# Side-chain swaps in a minibinder for a nuclear transport factor 2 family protein

The target is a nuclear transport factor 2 family protein from Actinomycetes.

Target sequence: MTDTFTEYAPGMLPAPVLAYLDARDASRYSDATALFAADAVVFDDGKTYEGGDAIDAWIRESSTEYTYTSTRIGQELVDDDHAVVLVRLDGDFPGGTVTLRYGFELRDGRIDRLAITV

Starting minibinder: SVVRRTLTRSELRLIIRSAMREYREAKRRARASGGSAEARREVAEARRDLLEGIEMLEELEAR

Every structure and binding effect described here is predicted by computation, not measured.

## L7I + R17Q

Binder Leu7 lies in a loop against target Tyr66 and Tyr68, while Arg17, in the first helix, forms a salt bridge with target Asp45. Does L7I + R17Q affect binding?

It seems to: predicted binding weakens, so the starting design remains the current lead. Ile7 keeps its contacts and adds target Phe93, but Gln17 offers Asp45 only a neutral hydrogen bond. The lost charge pairing or isoleucine's branched shape could be responsible.

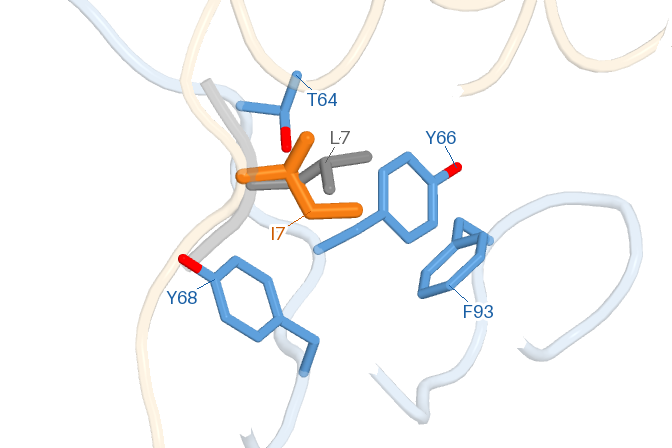
L7I beside target Thr64, Tyr66, Tyr68 and Phe93, with the old side chain gray, the new one orange and target residues blue. Here and below, any dashes link polar atoms that lie close in one sampled model; the discussion ignores those that don't recur across predictions.

## R13D + R21Y

In the binder's first helix, Arg13 sits near the similarly charged target Lys47, and Arg21 hydrogen-bonds to the backbone of target Val118. What is the likely effect of R13D + R21Y?

Likely no real change in binding, and the current lead stays. Asp13 pairs with Lys47 but lies near the target's negative Asp45, while Tyr21 trades the hydrogen bond for packing against Val118. Gains and losses may cancel.

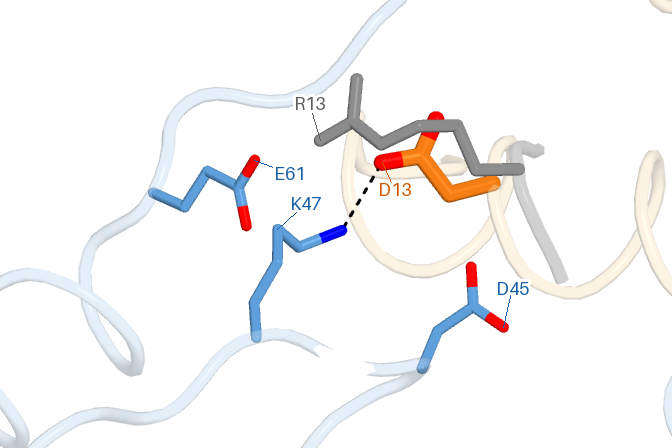
R13D with target Asp45, Lys47 and Glu61.

## L7F + R13E

Binder Leu7 makes backbone hydrogen bonds to target Thr64 and Tyr66, and Arg13 lies near target Lys47. Would you expect L7F + R13E to destabilise the complex?

Yes, it is likely destabilised severely, and the mutant is dropped. No reliable bound structure emerges. Since an acid at position 13 was tolerated in the previous mutant, suspicion falls on phenylalanine crowding the loop.

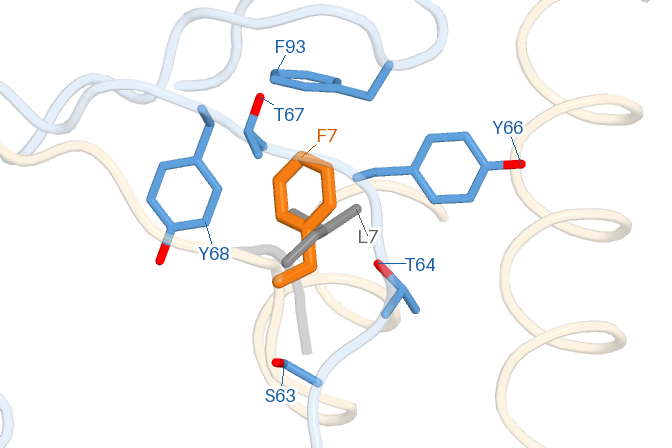
L7F with target Thr64, Tyr66, Tyr68 and Phe93.

## L14Y + S18W

On the binder's first helix, Leu14 nestles against target Asp45, Leu100 and Val118, and Ser18 also meets Val118. What does L14Y + S18W do to affinity?

It lowers predicted affinity sharply, so neither swap is kept. Tyr14 hydrogen-bonds to target Asp44 and nearby backbone, and Trp18 reaches target Val98 and Thr99. However, binder Ser10 loses its hydrogen bonds to target Glu61, suggesting that the bulky rings displace the helix.

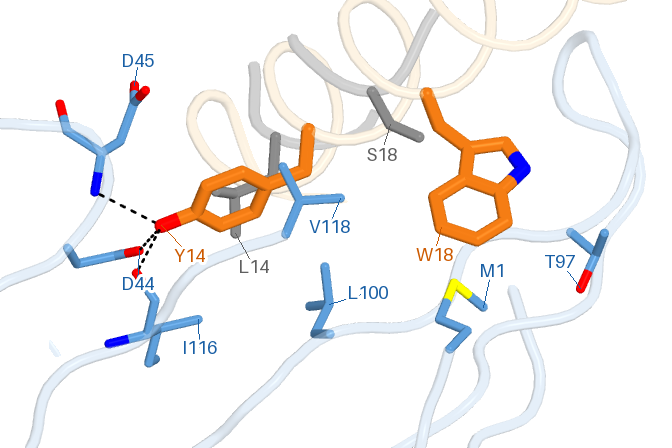
L14Y + S18W with target Asp44, Asp45, Leu100, Ile116 and Val118.

## V2L + L14N

Val2, in the binder's opening loop, rests on target Thr69, and Leu14 touches target Asp45, Leu100 and Val118. Is the effect of V2L + L14N on affinity positive, negative or null?

Negative, by prediction, and the current lead stands. Leu2 only grazes the target. Asn14 hydrogen-bonds to target Asp44 and stays against Leu100 and Val118, but a polar amide is probably a poor partner for those hydrophobic side chains.

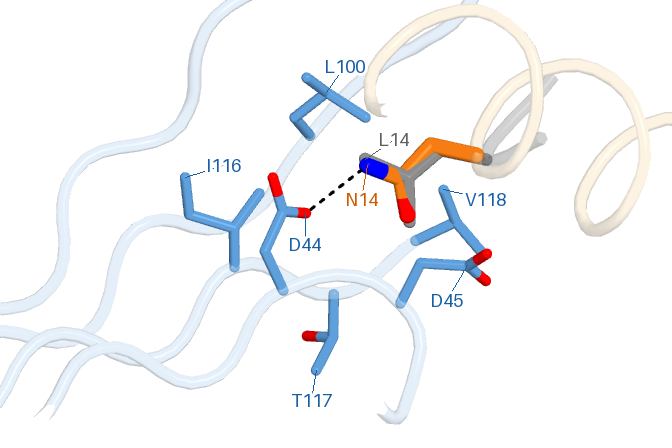
L14N with target Asp44, Leu100 and Val118.

## R21F + R63M

Binder Arg21 hydrogen-bonds to the backbone of target Val118, and the terminal Arg63 forms a salt bridge with target Glu65. Is R21F + R63M worth pursuing for binding?

No, it is predicted to bind worse. Neither new side chain holds a lasting contact with the target. Hydrophobic residues cannot replace these polar interactions, which plausibly explains the loss.

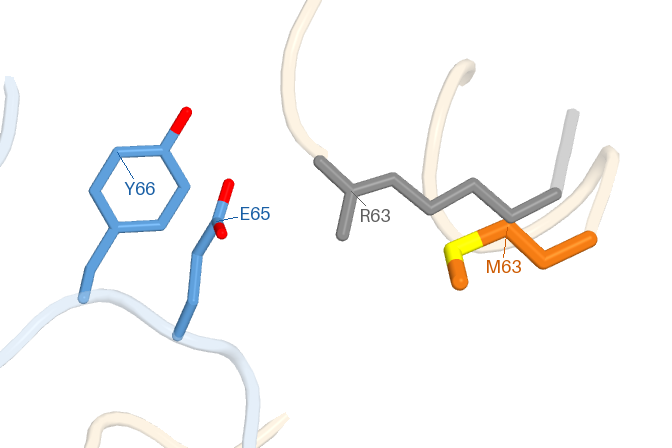
R63M with target Glu65 and Tyr66.

## L7Y + L60I

Binder Leu7 lies against target Tyr66 and Tyr68, and Leu60, in the second helix, touches target Thr64. Does L7Y + L60I affect binding?

It seems to: predicted binding weakens greatly, and the mutant is set aside. The model cannot place it with confidence. As with phenylalanine, a ring at position 7 may not fit, though isoleucine could also disturb the second helix.

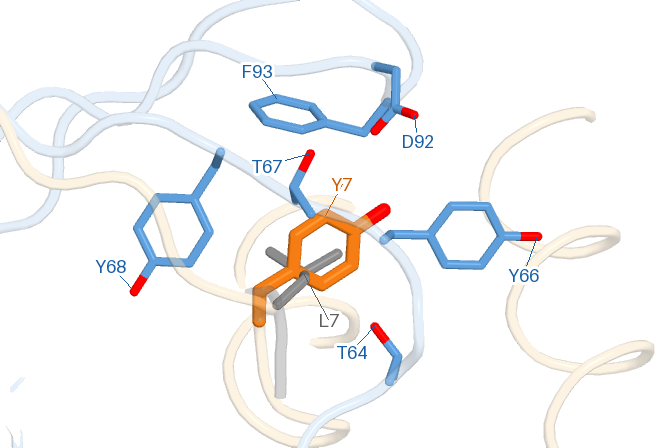
L7Y with target Thr64, Tyr66, Tyr68 and Phe93.

## R17N + L60R

Binder Arg17 pairs with target Asp45 and leans on Val118, while Leu60 meets target Thr64. What is the likely effect of R17N + L60R?

Likely a large loss in binding, leaving the current lead in place. There is no dependable complex to inspect. Asparagine is short and cannot form the salt bridge, and arginine puts a charge where leucine packed, so either could be at fault.

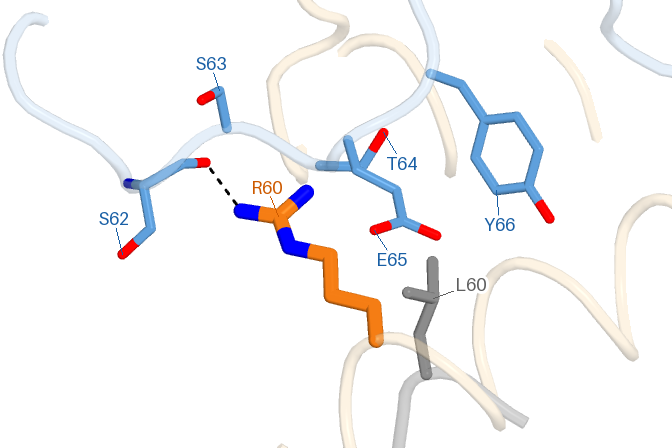
L60R with target Ser63, Thr64, Glu65 and Tyr66.

## R5K + R13K

Arg5, in the binder's opening loop, pairs with target Asp25 and lies along Tyr68, close to the positive Arg24. Binder Arg13 is near target Lys47. Would you expect R5K + R13K to destabilise the complex?

No, the complex is likely stabilised, and this mutant becomes the current lead. Lys5 keeps the Asp25 and Tyr68 contacts, Lys13 settles against target Asp45, and neither sits close to the like charge its predecessor faced. Reduced repulsion may help, though the swaps cannot be credited separately.

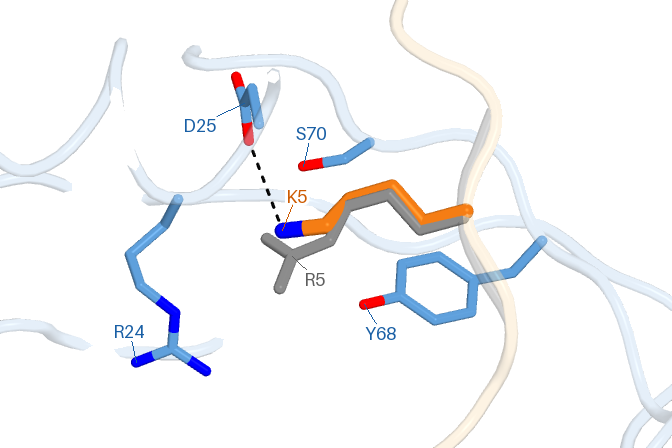
R5K with target Arg24, Asp25, Tyr68 and Ser70.

## K13E + L14Y

Binder Lys13 now touches target Asp45, as does Leu14, which also meets target Leu100 and Val118. What does K13E + L14Y do to affinity?

It lowers predicted affinity steeply, and both swaps are discarded. No trustworthy binding arrangement appears. Glutamate could be repelled by Asp45, but aspartate was tolerated there earlier, so tyrosine's bulk is the stronger suspect.

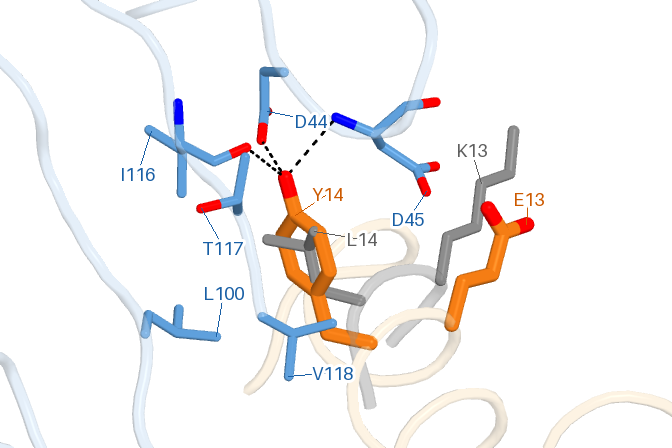
K13E + L14Y with target Asp44, Asp45, Leu100 and Val118.

## E52V + R63K

Glu52, in the binder's second helix, lies against target Pro94, and Arg63 pairs with target Glu65. Is the effect of E52V + R63K on affinity positive, negative or null?

It is predicted to be negative, so the current lead holds. Val52 still touches Pro94, but Lys63 fails to hold Glu65, and binder Asp49 loses target Gly95. Arginine's reach may matter as well as its charge, and valine is also less favorable in a helix.

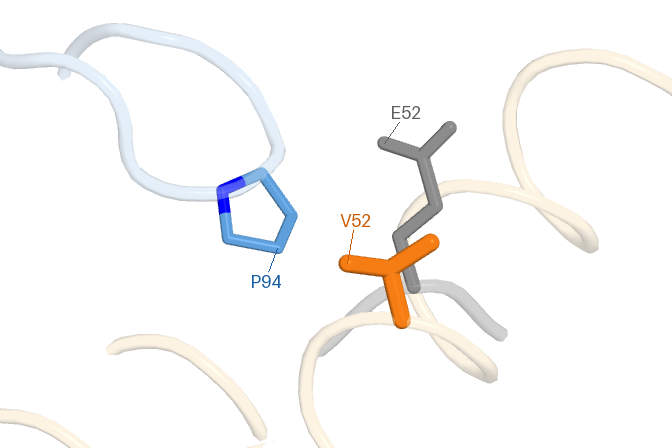
E52V with target Pro94.

## L14F + R63M

Binder Leu14 sits against target Asp45, Leu100 and Val118, and Arg63 makes the Glu65 salt bridge. Is L14F + R63M worth pursuing for binding?

No, it is expected to bind far worse. Phe14 adds target Ile116 and Thr117, but binder Ser10 loses its hydrogen bonds to target Glu61, Ser18 leaves Val118, and Met63 makes no stable contact. The ring seems to shift the helix, much as tyrosine may have.

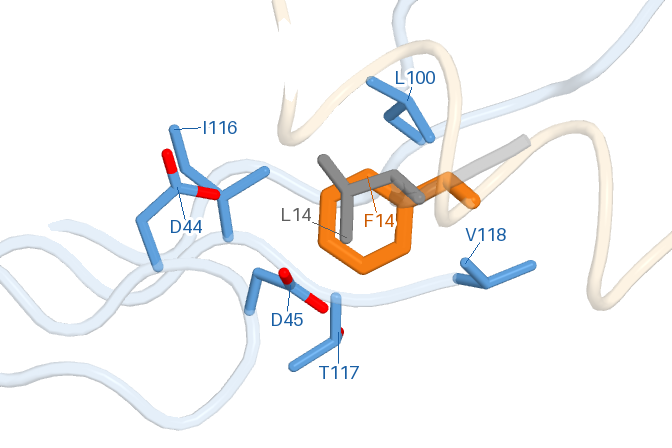
L14F with target Asp45, Leu100, Ile116, Thr117 and Val118.

## V2Q + L7S

In the binder's opening loop, Val2 touches target Thr69, and Leu7 touches target Tyr66 and Tyr68. Does V2Q + L7S affect binding?

It seems to: predicted binding falls drastically, and the mutant is rejected. Its position on the target is uncertain. Serine is probably too small and polar to replace leucine against the tyrosines, although Gln2 may contribute.

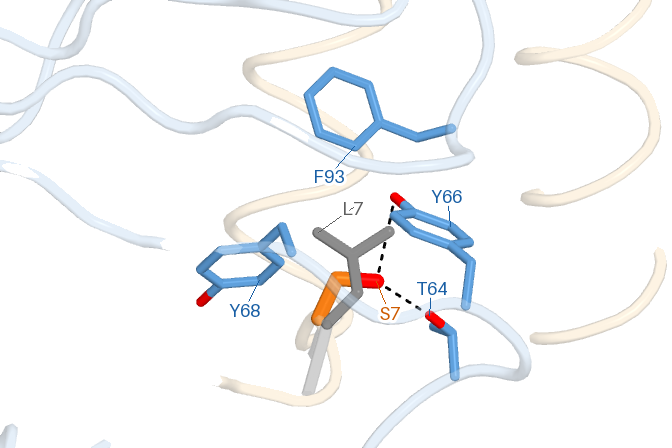
L7S with target Thr64, Tyr66, Tyr68 and Phe93.

## L7I + L14H

Binder Leu7 rests against the target's Tyr66 and Tyr68, and Leu14 against its Asp45, Leu100 and Val118. What is the likely effect of L7I + L14H?

Likely a major loss in binding, so both leucines stay. Ile7 again adds target Phe93, and His14 hydrogen-bonds to target Asp44, but binder Ser18 and Arg21 both let go of Val118. A polar ring at position 14 may unseat that stretch of helix.

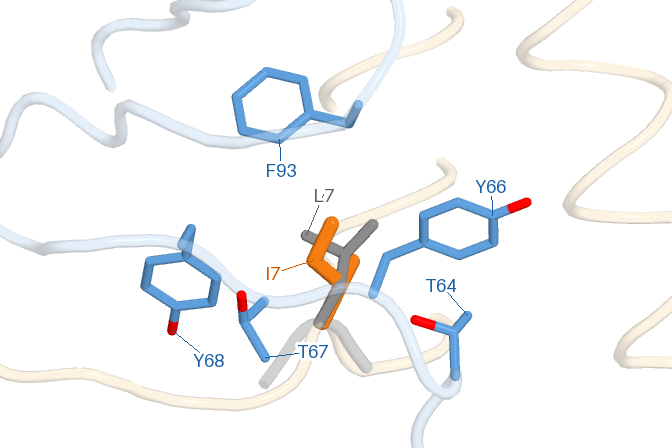
L7I with target Thr64, Tyr66, Tyr68 and Phe93.

## R17H + G53F

Binder Arg17 engages target Asp45 and Val118, while Gly53, in the second helix, just brushes target Pro94. Would you expect R17H + G53F to destabilise the complex?

Yes, it is likely destabilised considerably, and the current lead is retained. His17 keeps only a hydrogen bond to Asp45. Phe53 reaches target Phe93 and Pro94, but binder Ile15 loses Phe93 and Arg21 loses Val118. Both the missing salt bridge and crowding by the new ring are plausible causes.

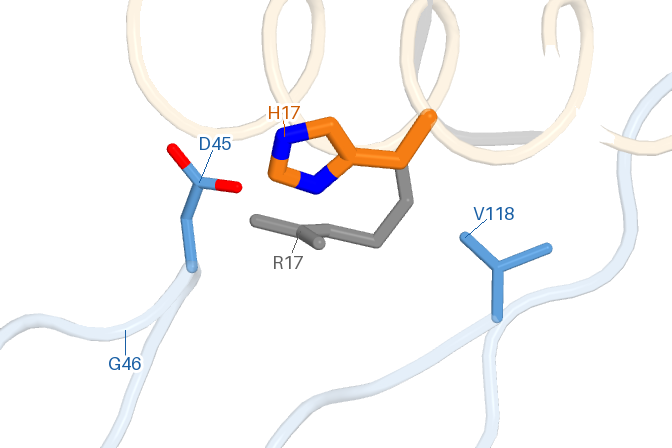
R17H with target Asp45, Gly46 and Val118.

## R4A + L14F

Arg4, in the binder's opening loop, only skims target Tyr68 and Thr69, while Leu14 contacts target Asp45, Leu100 and Val118. What does R4A + L14F do to affinity?

It lowers predicted affinity greatly, and neither swap is carried forward. Ala4 is as marginal as arginine was. Phe14 again spreads onto target Ile116 and Thr117, while binder Thr8 and Ser10 lose target Glu61. The recurring pattern points toward the ring.

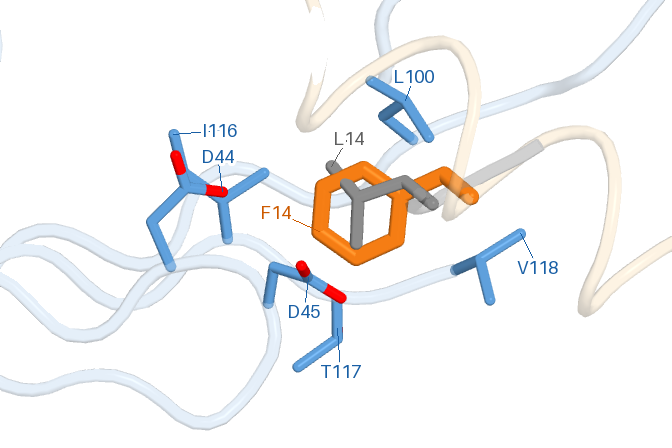
L14F with target Asp44, Asp45, Leu100, Ile116 and Val118.

## L14F + L60Q

Binder Leu14 occupies the patch around target Leu100 and Val118, and Leu60 touches target Thr64. Is the effect of L14F + L60Q on affinity positive, negative or null?

Strongly negative in the prediction, so the current lead is unchanged. No convincing complex forms in the model. Earlier Phe14 mutants could still be placed on the target, so a polar residue at position 60 may compound the problem.

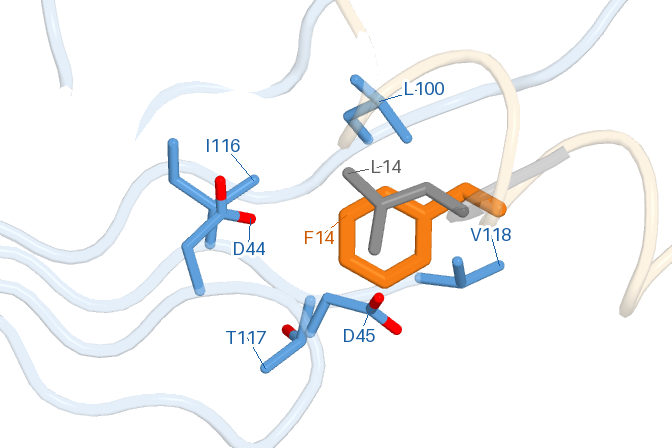
L14F with target Asp45, Leu100 and Val118.

## K5R + G53L

Binder Lys5 pairs with target Asp25 and lies along Tyr68, and Gly53 scarcely reaches target Pro94. Is K5R + G53L worth pursuing for binding?

Yes, it is predicted to bind better and becomes the current lead. Leu53 packs against Pro94. Arg5 gives up the salt bridge but hydrogen-bonds to Tyr68 and the backbone of target Arg24, despite their like charges, and binder Arg4 engages target Thr67. A few contacts lapse, including Leu60's with Thr64. Leucine may fill a gap and steady the helix better than glycine, though its share of the gain is not isolated.

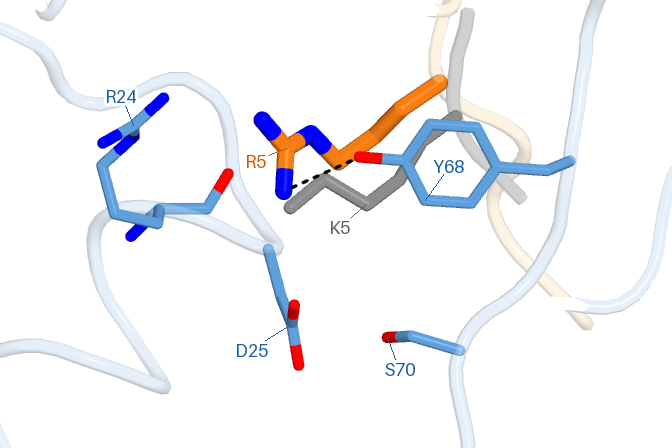
K5R with target Arg24, Asp25, Tyr68 and Ser70.

## What this target wants from a binder

The best design is this last mutant: SVVRRTLTRSELKLIIRSAMREYREAKRRARASGGSAEARREVAEARRDLLELIEMLEELEAR

With position 5 back to arginine, it differs from the start only by R13K + G53L. It is predicted to bind far better, with a confidently modelled interface.

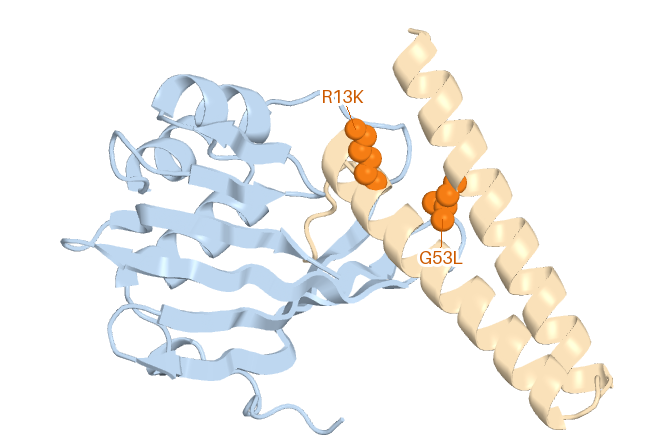
The final complex, with the target pale blue, the binder pale orange and the side chains that differ from the start as orange spheres.

Every mutant carries paired swaps, so preferences at single positions are inferences. The predictions favor an opening loop that hydrogen-bonds through its backbone to target Thr64, Tyr66 and Tyr68, with arginine or lysine at binder position 5 and leucine at 7.

On the first helix, they favor leucine at 14 against target Leu100 and Val118, lysine at 13 and arginine at 17 beside target Asp45, and Ser10 bonded to target Glu61. Ile15 supplies hydrophobic contact with target Phe93 and Val98. Toward the binder's far end, they favor leucine at 53 against target Pro94 and arginine at 63 for target Glu65. Leucine at 60 also looks safest, although its target contact is absent from the final model.

The predictions argue against rings or polar side chains at 7 and 14, isoleucine at 7, and giving up the salt bridges at 17 and 63. Here, extra contacts from a bulky side chain tend to come at the expense of the surrounding fit.